# Reading an antibody interface, mutant by mutant

The target was a DUF4377 domain-containing protein from Bacteroidota. Its site combined a short helix, neighboring strands and several loops, and the binder was an antibody Fv. All structures and outcomes here are computed predictions, with no binding measurements behind them.

Target sequence: MRKYLFSALLLALVAVVSCNKDKNLVKATVVDTGDLASGGCGYLLKLEGEDKPVRPSNLPTAYMHEGFKVKVKFDRDGGGEVCSIYPKYDFIEIIQLTIIKPDLD

Starting design: VH: EVQLQQSGAELVKPGASVKLSCKASGYDDDDSAIHWVKQRPGQGLEWIGLIFLVLDLTYYNEKFKTRATLTVDKSSSTAYMQLSSLTSEDSAVYYCAREGPLRNDSVVHVWGTGTTVTVSS VL: QIVLTQSPALMAASPGEKVTITCSVSSSLYGGSLHWYQQKSETSPKPWIYGASNLFSGVPIRFSGSGSGTSYSLTISSLEAEDAATYYCQQSYQLPTTFGGGTKLEIK

Backbone model:
């Protein structure tokens, strides 16, 4: 009885701390579509499980490499924009990164 | 607080090489990048390249790619820049700068104090 | 590569004056990728404004940044003597990241 209660409380505390510290990071790949003057859309993120890419407003320069595998957290308070190289989408959503790190998995 | 300690001034002859160091200290993020920037006297800033401290992944400005080599010693959190075939045009202050993780929705930038390289015959 | 052209290269102004420094960019940027630095004589550059308009911690509120696309500016609403410095813009939109040539601001 006491071992189960203590283990359950410890697991609940670890689970709560893990959930609170689990930032719900999304796996993504950096896509270099070229600059706007060349008809491109800059650096985008292809989010895992989503067909439509997003534009990070604050991608650090160290991640500006085609194919860079990353894990991100972000806010969706940005607007959207039309991107000519993705004409089948209504718009490309602009996001603001709050976390970015290499995906080493 | 993160600080970047750069190596001391260098006096070298044309055609030689120099290896500059940049040691990161304090609370540092392992996924940070170190940039290298050149500033000639009375002139602006010119980006040389960057390296990740942990990943040993490098990007170079094409202008410097044949003469500059960026390396890292992960155990000491020290980045290095070697510049070869020096000319008088390489006389400059060389800065390292950390492009850190996102904090409060901003990229954290910390600059070293610079290393003066003087190339004289 | 993306070229940043700052104007003016050199200026002088009196304390209390409004000062505006411009940075023209050869390719349209997203505004989060344009930054400003302050450099005083014999010191390293200091981060000043990021994302076109956001002040770094400790930067006086008399400073502001604005702009989008190919045209950006740094404004000092009322110049103080301590603001004498060289100001650089930088783009981080693509590699190689590049800097403007600088604007040296002197006090009359």
């Amino acid at each position: 009885m006491r071992k189960y209660l203590f283990s359950a409380l410890l697991l609940a505390l670890v689970a709560v701390v893990s959930c609170n510290k689990d930032k719900n990071l999304v796996k993504a790949t950096v896509v270099d579509t070229g600059d706007l003057a060349s008809g491109g859309c800059g650096y985008l993120l292809k989010l895992e499980g989503e067909d439509k890419p997003v534009r990070p407003s604050n991608l650090p320069t160290a991640y500006m490499h085609e194919g860079f595998k990353v894990k991100v957290k972000f806010d969706r308070d940005g607007g959207g924009e039309v991107c000519s190289i993705y004409p089948k989408y209504d718009f490309i959503e602009i996001i603001q990164l709050t976390i970015i790190k290499p995906d080493l998995d | 607080e993160v600080q970047l300690q750069q190596s001391g001034a260098e006096l070298v002859k044309p055609g030689a090489s120099v290896k500059l160091s940049c040691k990161a200290s304090g609370y540092d993020d392992d996924d940070s990048a170190i940039h290298w920037v050149k500033q000639r006297p009375g002139q602006g800033l010119e980006w040389i390249g960057l390296i990740f401290l942990v990943l040993d992944l490098t990007y170079y400005n094409e202008k410097f790619k044949t003469r500059a080599t960026l390396t890292v010693d992960k155990s000491s959190s020290t980045a290095y820049m070697q510049l070869s075939s020096l000319t008088s045009e390489d006389s400059a202050v060389y800065y390292c700068a950390r492009e850190g993780p996102l904090r409060n929705d901003s990229v954290v930038h910390v600059w070293g104090t610079g290393t003066t390289v003087t190339v004289s015959s | 590569q993306i070229v940043l052209t700052q104007s003016p290269a050199l200026m002088a102004a009196s304390p209390g004056e409004k000062v505006t420094i411009t940075c023209s960019v050869s390719s349209s940027l997203y505004g989060g990728s344009l930054h400003w630095y302050q450099q005083k004589s014999e010191t390293s550059p200091k981060p000043w404004i990021y994302g076109a308009s956001n002040l770094f911690s400790g930067v006086p509120i008399r400073f502001s940044g604005s702009g989008s696309g190919t045209s950006y500016s740094l404004t000092i609403s009322s110049l103080e003597a301590e603001d004498a410095a060289t100001y650089y813009c930088q783009q981080s939109y693509q590699l190689p990241t590049t800097f403007g040539g600088g604007t040296k601001l002197e006090i009359k």

Residues are numbered sequentially along each chain, rather than by an antibody scheme, and binder residues are labeled heavy or light. Initially, the heavy chain covered target P60–Y63, H65, F68, L97–I100 and P102, while the light chain met target D35, L36, R55 and M64.

## Mutant 1

Computationally, the binder carrying light Y30F bound far more favorably than the starting design. In CDR-L1, tyrosine had rested against target R55; phenylalanine kept that contact and added target L36 and C41. Removing the hydroxyl probably let the ring settle among nonpolar neighbors without burying a polar group. This became the best design so far.

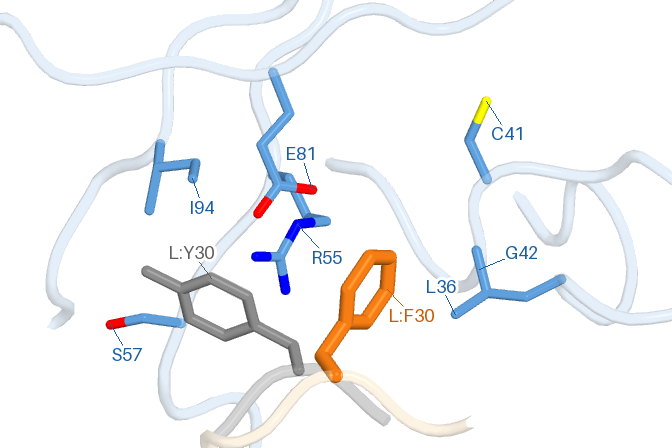
Light Y30F near target L36, C41 and R55, with the old side chain gray, the new one orange and target residues blue. Throughout, dashed lines are the polar contacts of just the one model drawn; the text goes by what most predictions agree on, which may be fewer bonds.

## Mutant 2

For heavy F52D + heavy R103P + light Y93T, predicted binding was about level with the best design so far. Heavy D52 kept target A62 but gave up Y63, F68 and P102, and light T93 lost target D35 and a hydrogen bond to the L36 backbone. The pose shifted, however, and heavy P103 made a backbone hydrogen bond to target N58, so gains may have offset losses. The mutations were not kept.

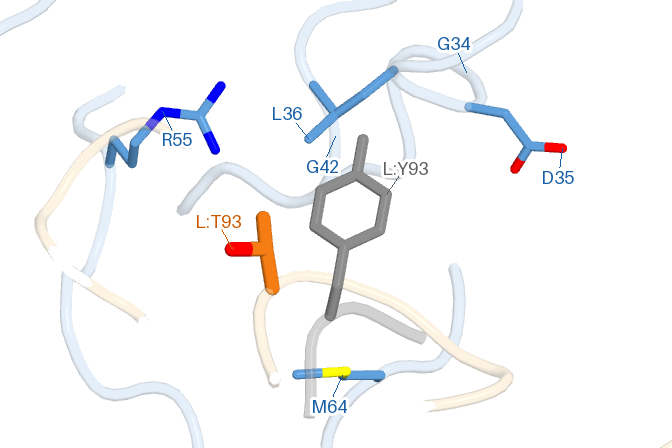
Light Y93T near target D35 and L36.

## Mutant 3

After heavy E99W + heavy L102F + light L95I, the binder was predicted to hold the target far more loosely. No reliable pose emerged. Heavy E99 had hydrogen-bonded to target T61, which light L95 also touched, and heavy L102 had lain against target P60 and L97–I100. Larger rings may have crowded CDR-H3, though no single mutation can be blamed.

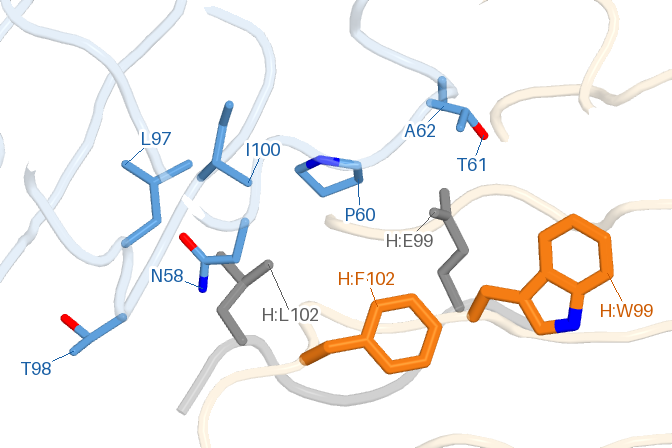
Heavy L102F + heavy E99W, laid onto the earlier pose, near target T61 and L97.

## Mutant 4

The predicted outcome of heavy L102P was no real change in binding. Proline retained the backbone hydrogen bond to target N58 and contact with L97 and T98, but no longer reached P60, I99 or I100. A compact nonpolar residue apparently sufficed here. Leucine stayed.

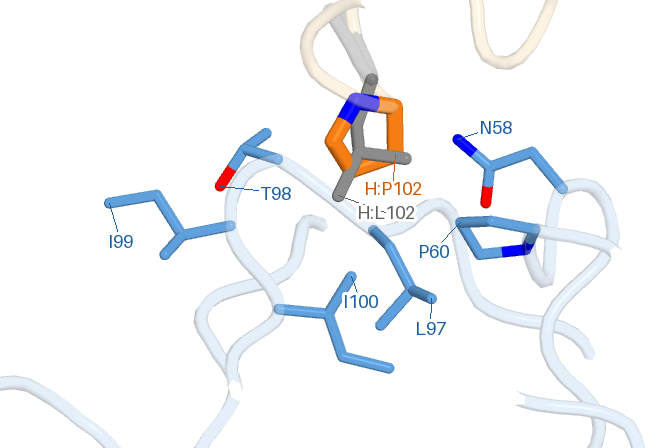
Heavy L102P near target N58, L97 and T98.

## Mutant 5

With heavy A33M + heavy L50I + heavy L102R, the modelled hold on the target loosened greatly, and the binder could not be placed reliably. Heavy A33 and L50 had both been beside target A62, where extra bulk or branching may fit poorly. Arginine also brought charge to a position facing largely nonpolar strand residues. Any of these could have contributed.

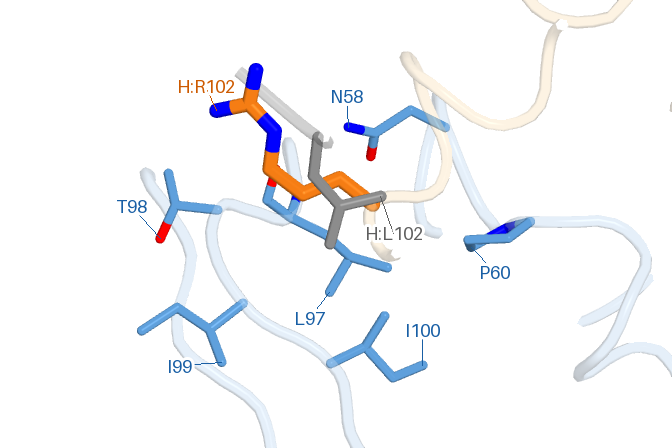
Heavy L102R, laid onto the earlier pose, near target P60 and L97–I100.

## Mutant 6

Computationally, heavy N104T + light L29I + light Y93I bound much less favorably than the best design so far. Light I93 only grazed the target, losing tyrosine's contact with target D35 and its hydrogen bond to the L36 backbone. Light I29 gained contact with target L36, while heavy position 104 made no lasting contact either way. The individual effects could not be separated.

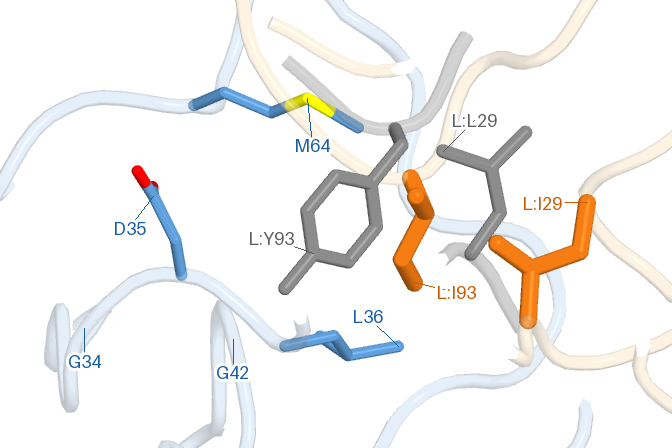
Light Y93I + light L29I near target D35 and L36.

## Mutant 7

For heavy R103H + light Y93T + light L95H, the prediction was much weaker binding. Heavy H103 only brushed target T98, where arginine had rested. In CDR-L3, light T93 let go of target D35 and L36, and light H95 met target H65 instead of T61. Thinning contacts on both chains at once may have been the cost.

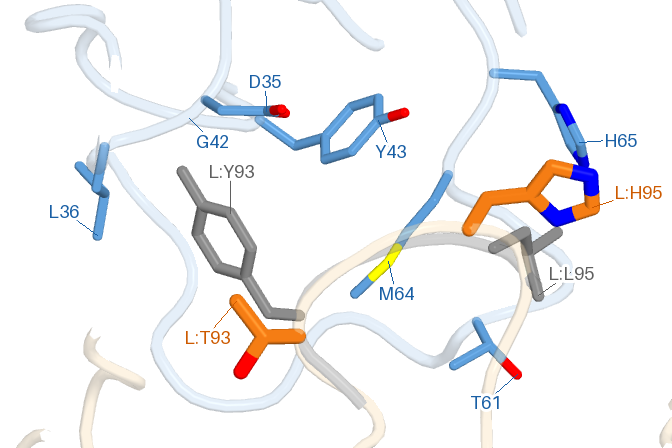
Light Y93T + light L95H near target L36, T61 and H65.

## Mutant 8

After heavy N104F + light L29P + light Q94L, the predicted hold was far looser, with no dependable pose. Of the original residues, only light Q94 had even skimmed the target, at D35 and M64. Lost contacts explain little here; altered loop shapes are one possibility.

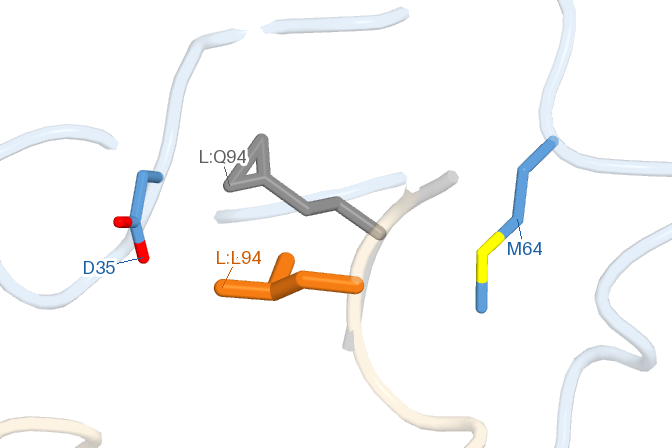
Light Q94L near target D35 and M64.

## Mutant 9

The outcome of heavy V54L + light F56A + light Y93I was a predicted gain in binding. In CDR-H2, the longer heavy L54 settled against target P102, which valine had only grazed. Light I93 kept nonpolar contact with target L36 without tyrosine's hydrogen bond, and light position 56 stayed off the interface. Heavy H35 and L50 also engaged target T61.

All three mutations were carried forward in the new best design so far. Since light Y93I also appeared in mutant 6, its companions evidently mattered.

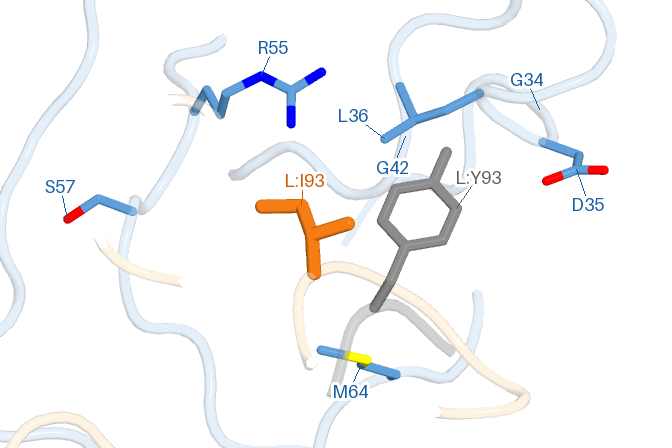
Light Y93I near target D35, L36 and M64.

## Mutant 10

With light G32S, the modelled hold loosened. Serine hydrogen-bonded to the backbone of target S57, which glycine had scarcely reached. However, heavy H35 and L50 lost their contacts with target T61, and heavy L54 left target P102. The new bond may have come at the expense of the overall fit.

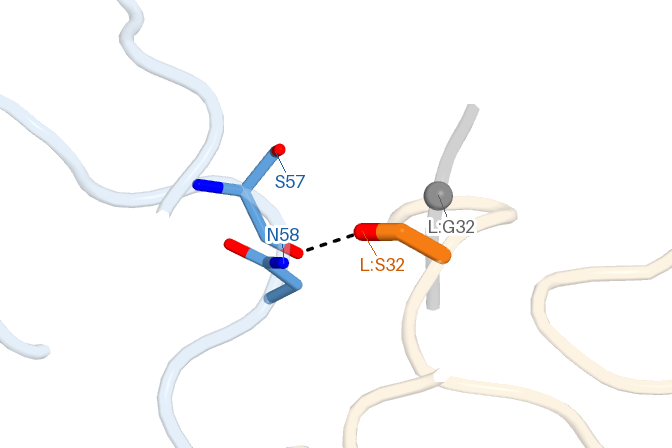
Light G32S near target S57 and N58.

## Mutant 11

Computationally, the binder carrying heavy L53P bound less favorably than the best design so far. Neither residue made lasting contact with the target, but heavy Y59 lost its hydrogen bond and packing with target A62. Proline restricts the backbone and may have distorted CDR-H2.

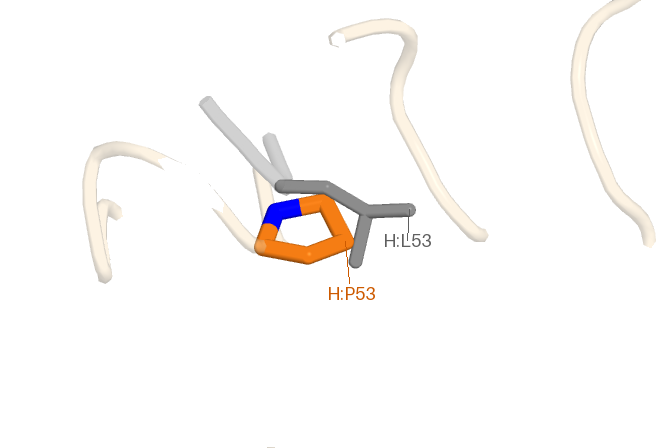
Heavy L53P, with the old binder laid onto the new pose and no target residue close enough to draw.

## Mutant 12

For heavy L55R, predicted binding was greatly weakened. Leucine had bridged target F68 and P102, whereas arginine kept only F68. A charged group is costly to strip of water, which probably made it a poor match for this hydrophobic patch.

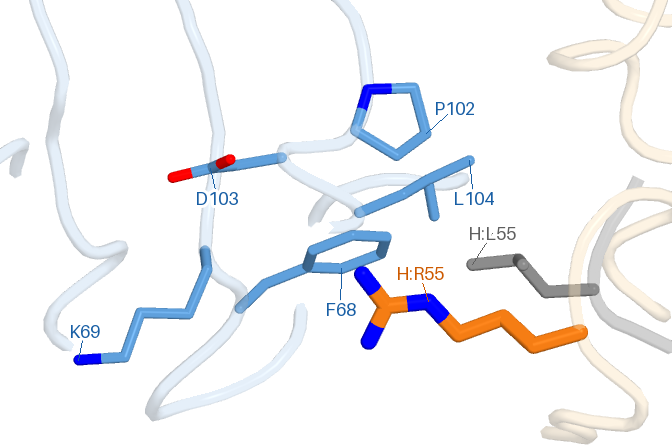
Heavy L55R near target F68 and P102.

## Mutant 13

After heavy L57F + light F30Y + light I93Y, the binder was predicted to hold on far more loosely. Heavy F57 still met target F68. The restored tyrosines formed hydrogen bonds, light Y30 to target E81 and light Y93 to target D35 and the L36 backbone. Yet light position 30 lost target I94, and heavy-chain contacts with target T61, A62 and P102 were disrupted. The added bonds apparently did not compensate.

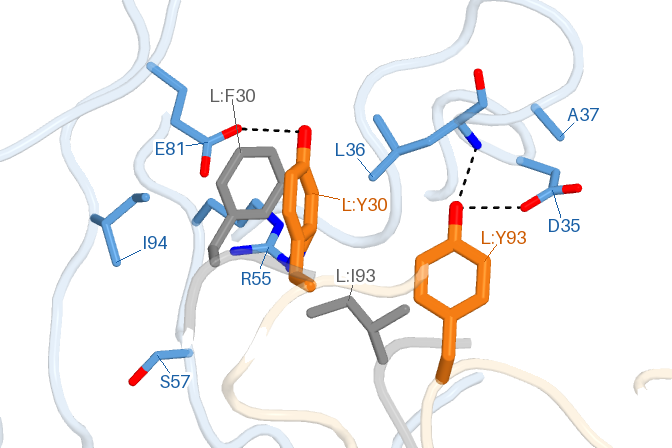
Light F30Y + light I93Y near target D35, L36, R55 and E81.

## Mutant 14

The predicted outcome of heavy F52M was essentially unchanged binding. Methionine covered target A62, Y63 and F68, just as phenylalanine had, suggesting that this position did not require an aromatic ring. Phenylalanine stayed.

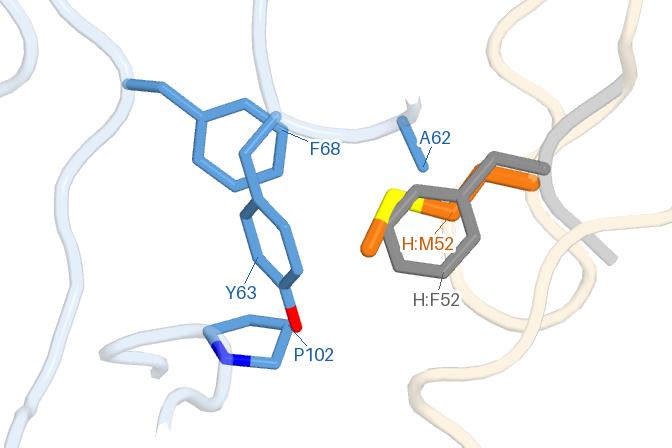
Heavy F52M near target A62, Y63 and F68.

## Mutant 15

With heavy V107G, the predicted hold slackened. This CDR-H3 position had no lasting target contact before or after, yet heavy L54, L55 and Y59 lost packing against target P102, F68 and A62, respectively. Valine may have supported the loop's shape, which flexible glycine would do less well.

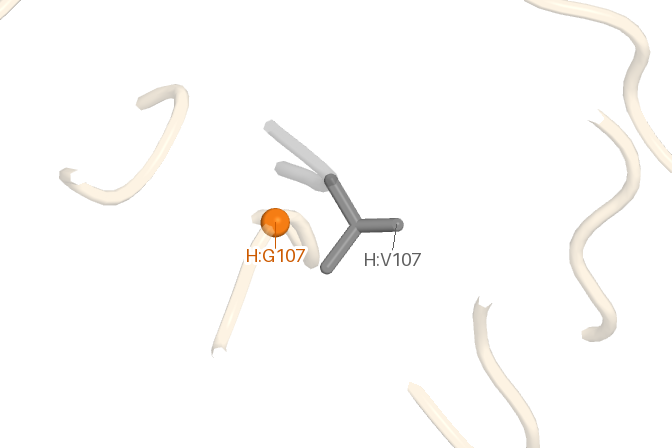
Heavy V107G, with the old binder laid onto the new pose and no target residue close enough to draw.

## Mutant 16

Computationally, light I93Y alone bound less favorably than the best design so far. Tyrosine traded isoleucine's packing against target L36 for hydrogen bonds to target D35 and the L36 backbone, and heavy-chain contacts with target T61 and P102 were lost. This isolated one mutation from mutant 9: in this background, the smaller nonpolar side chain was preferred.

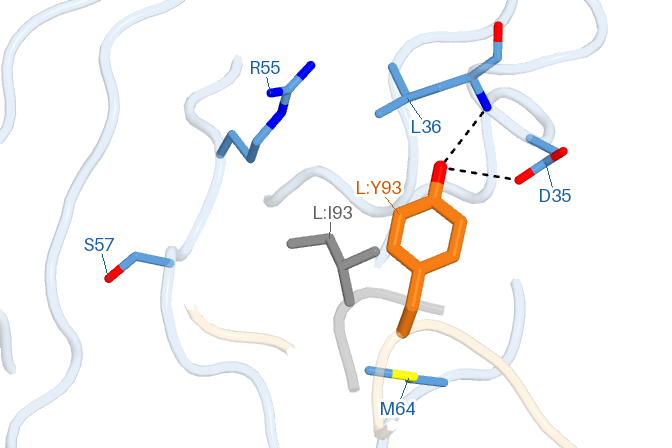
Light I93Y near target D35 and L36.

## Mutant 17

For heavy Y59F, the prediction was weaker binding. Phenylalanine still touched target H65 but lost both the packing against target A62 and the hydrogen bond to its backbone. Unlike the hydroxyl removed in mutant 1, this one had a partner and probably helped anchor the helix.

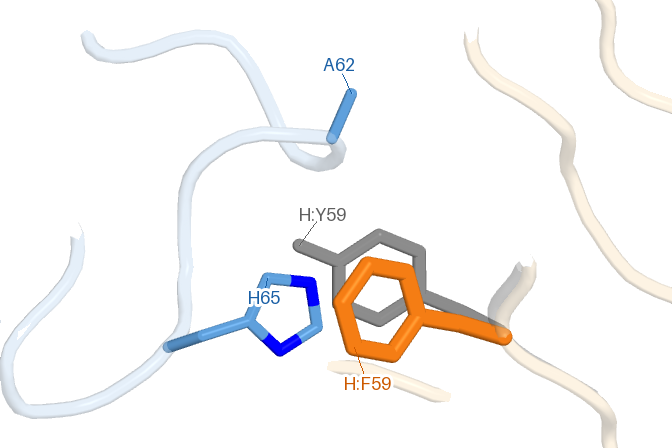
Heavy Y59F, with the old binder laid onto the new pose, near target A62 and H65.

## Mutant 18

After light F30G, the modelled hold was far looser. In the best design so far, the ring lay against target R55, E81 and I94; glycine merely brushed target L36. Removing the side chain probably left that surface uncovered, and several heavy-chain contacts went too.

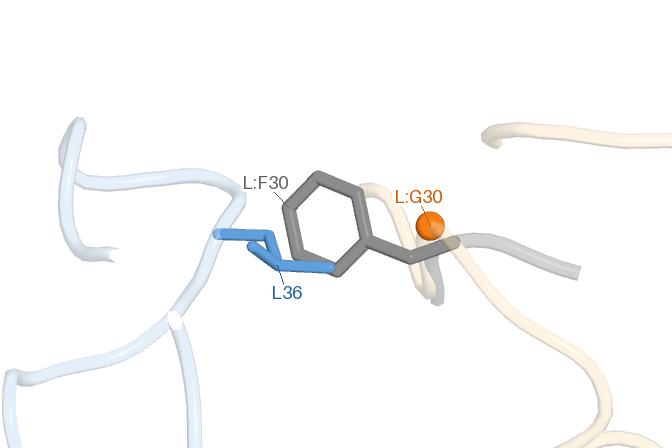
Light F30G, with the old binder laid onto the new pose, near target L36.

## What this target wants

The overall best was mutant 9, carrying heavy V54L + light Y30F + light F56A + light Y93I. It was predicted to bind far better than the starting design, with moderate confidence in its interface.

Final design: VH: EVQLQQSGAELVKPGASVKLSCKASGYDDDDSAIHWVKQRPGQGLEWIGLIFLLLDLTYYNEKFKTRATLTVDKSSSTAYMQLSSLTSEDSAVYYCAREGPLRNDSVVHVWGTGTTVTVSS VL: QIVLTQSPALMAASPGEKVTITCSVSSSLFGGSLHWYQQKSETSPKPWIYGASNLASGVPIRFSGSGSGTSYSLTISSLEAEDAATYYCQQSIQLPTTFGGGTKLEIK

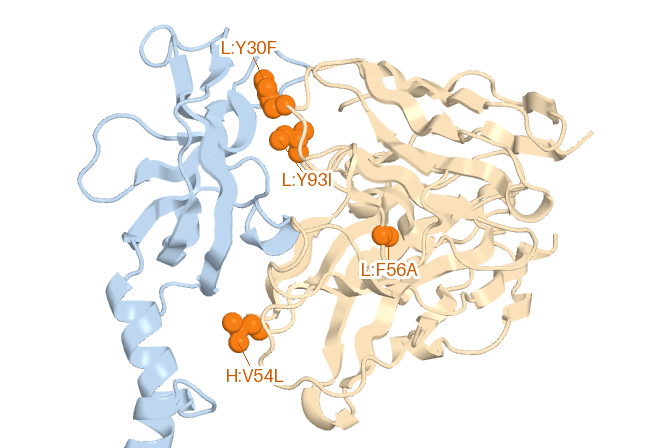
The final complex, with the target pale blue, the binder pale orange and side chains that differ from the start as orange spheres.

The predictions favored nonpolar coverage around a polar anchor at the target's helix. On the light chain, that meant phenylalanine at 30 against target R55, E81 and I94, and isoleucine at 93 against target L36. On the heavy chain, leucines at 54, 55 and 57 covered the target F68 and P102 patch. Heavy 52 accepted phenylalanine or methionine, and heavy 102 accepted leucine or proline against the strand around target L97.

The anchor consisted of hydrogen bonds from heavy H35 and E99 to target T61 and from heavy Y59 to the target A62 backbone, though only Y59 was tested alone.

The predictions argued against arginine at heavy 55, removing the light F30 ring or heavy Y59 hydroxyl, and proline at heavy 53 or glycine at heavy 107, even though those last two positions lay off the interface. They also disfavored serine at light 32 and tyrosine at light 93, whose new hydrogen bonds came with lost packing elsewhere.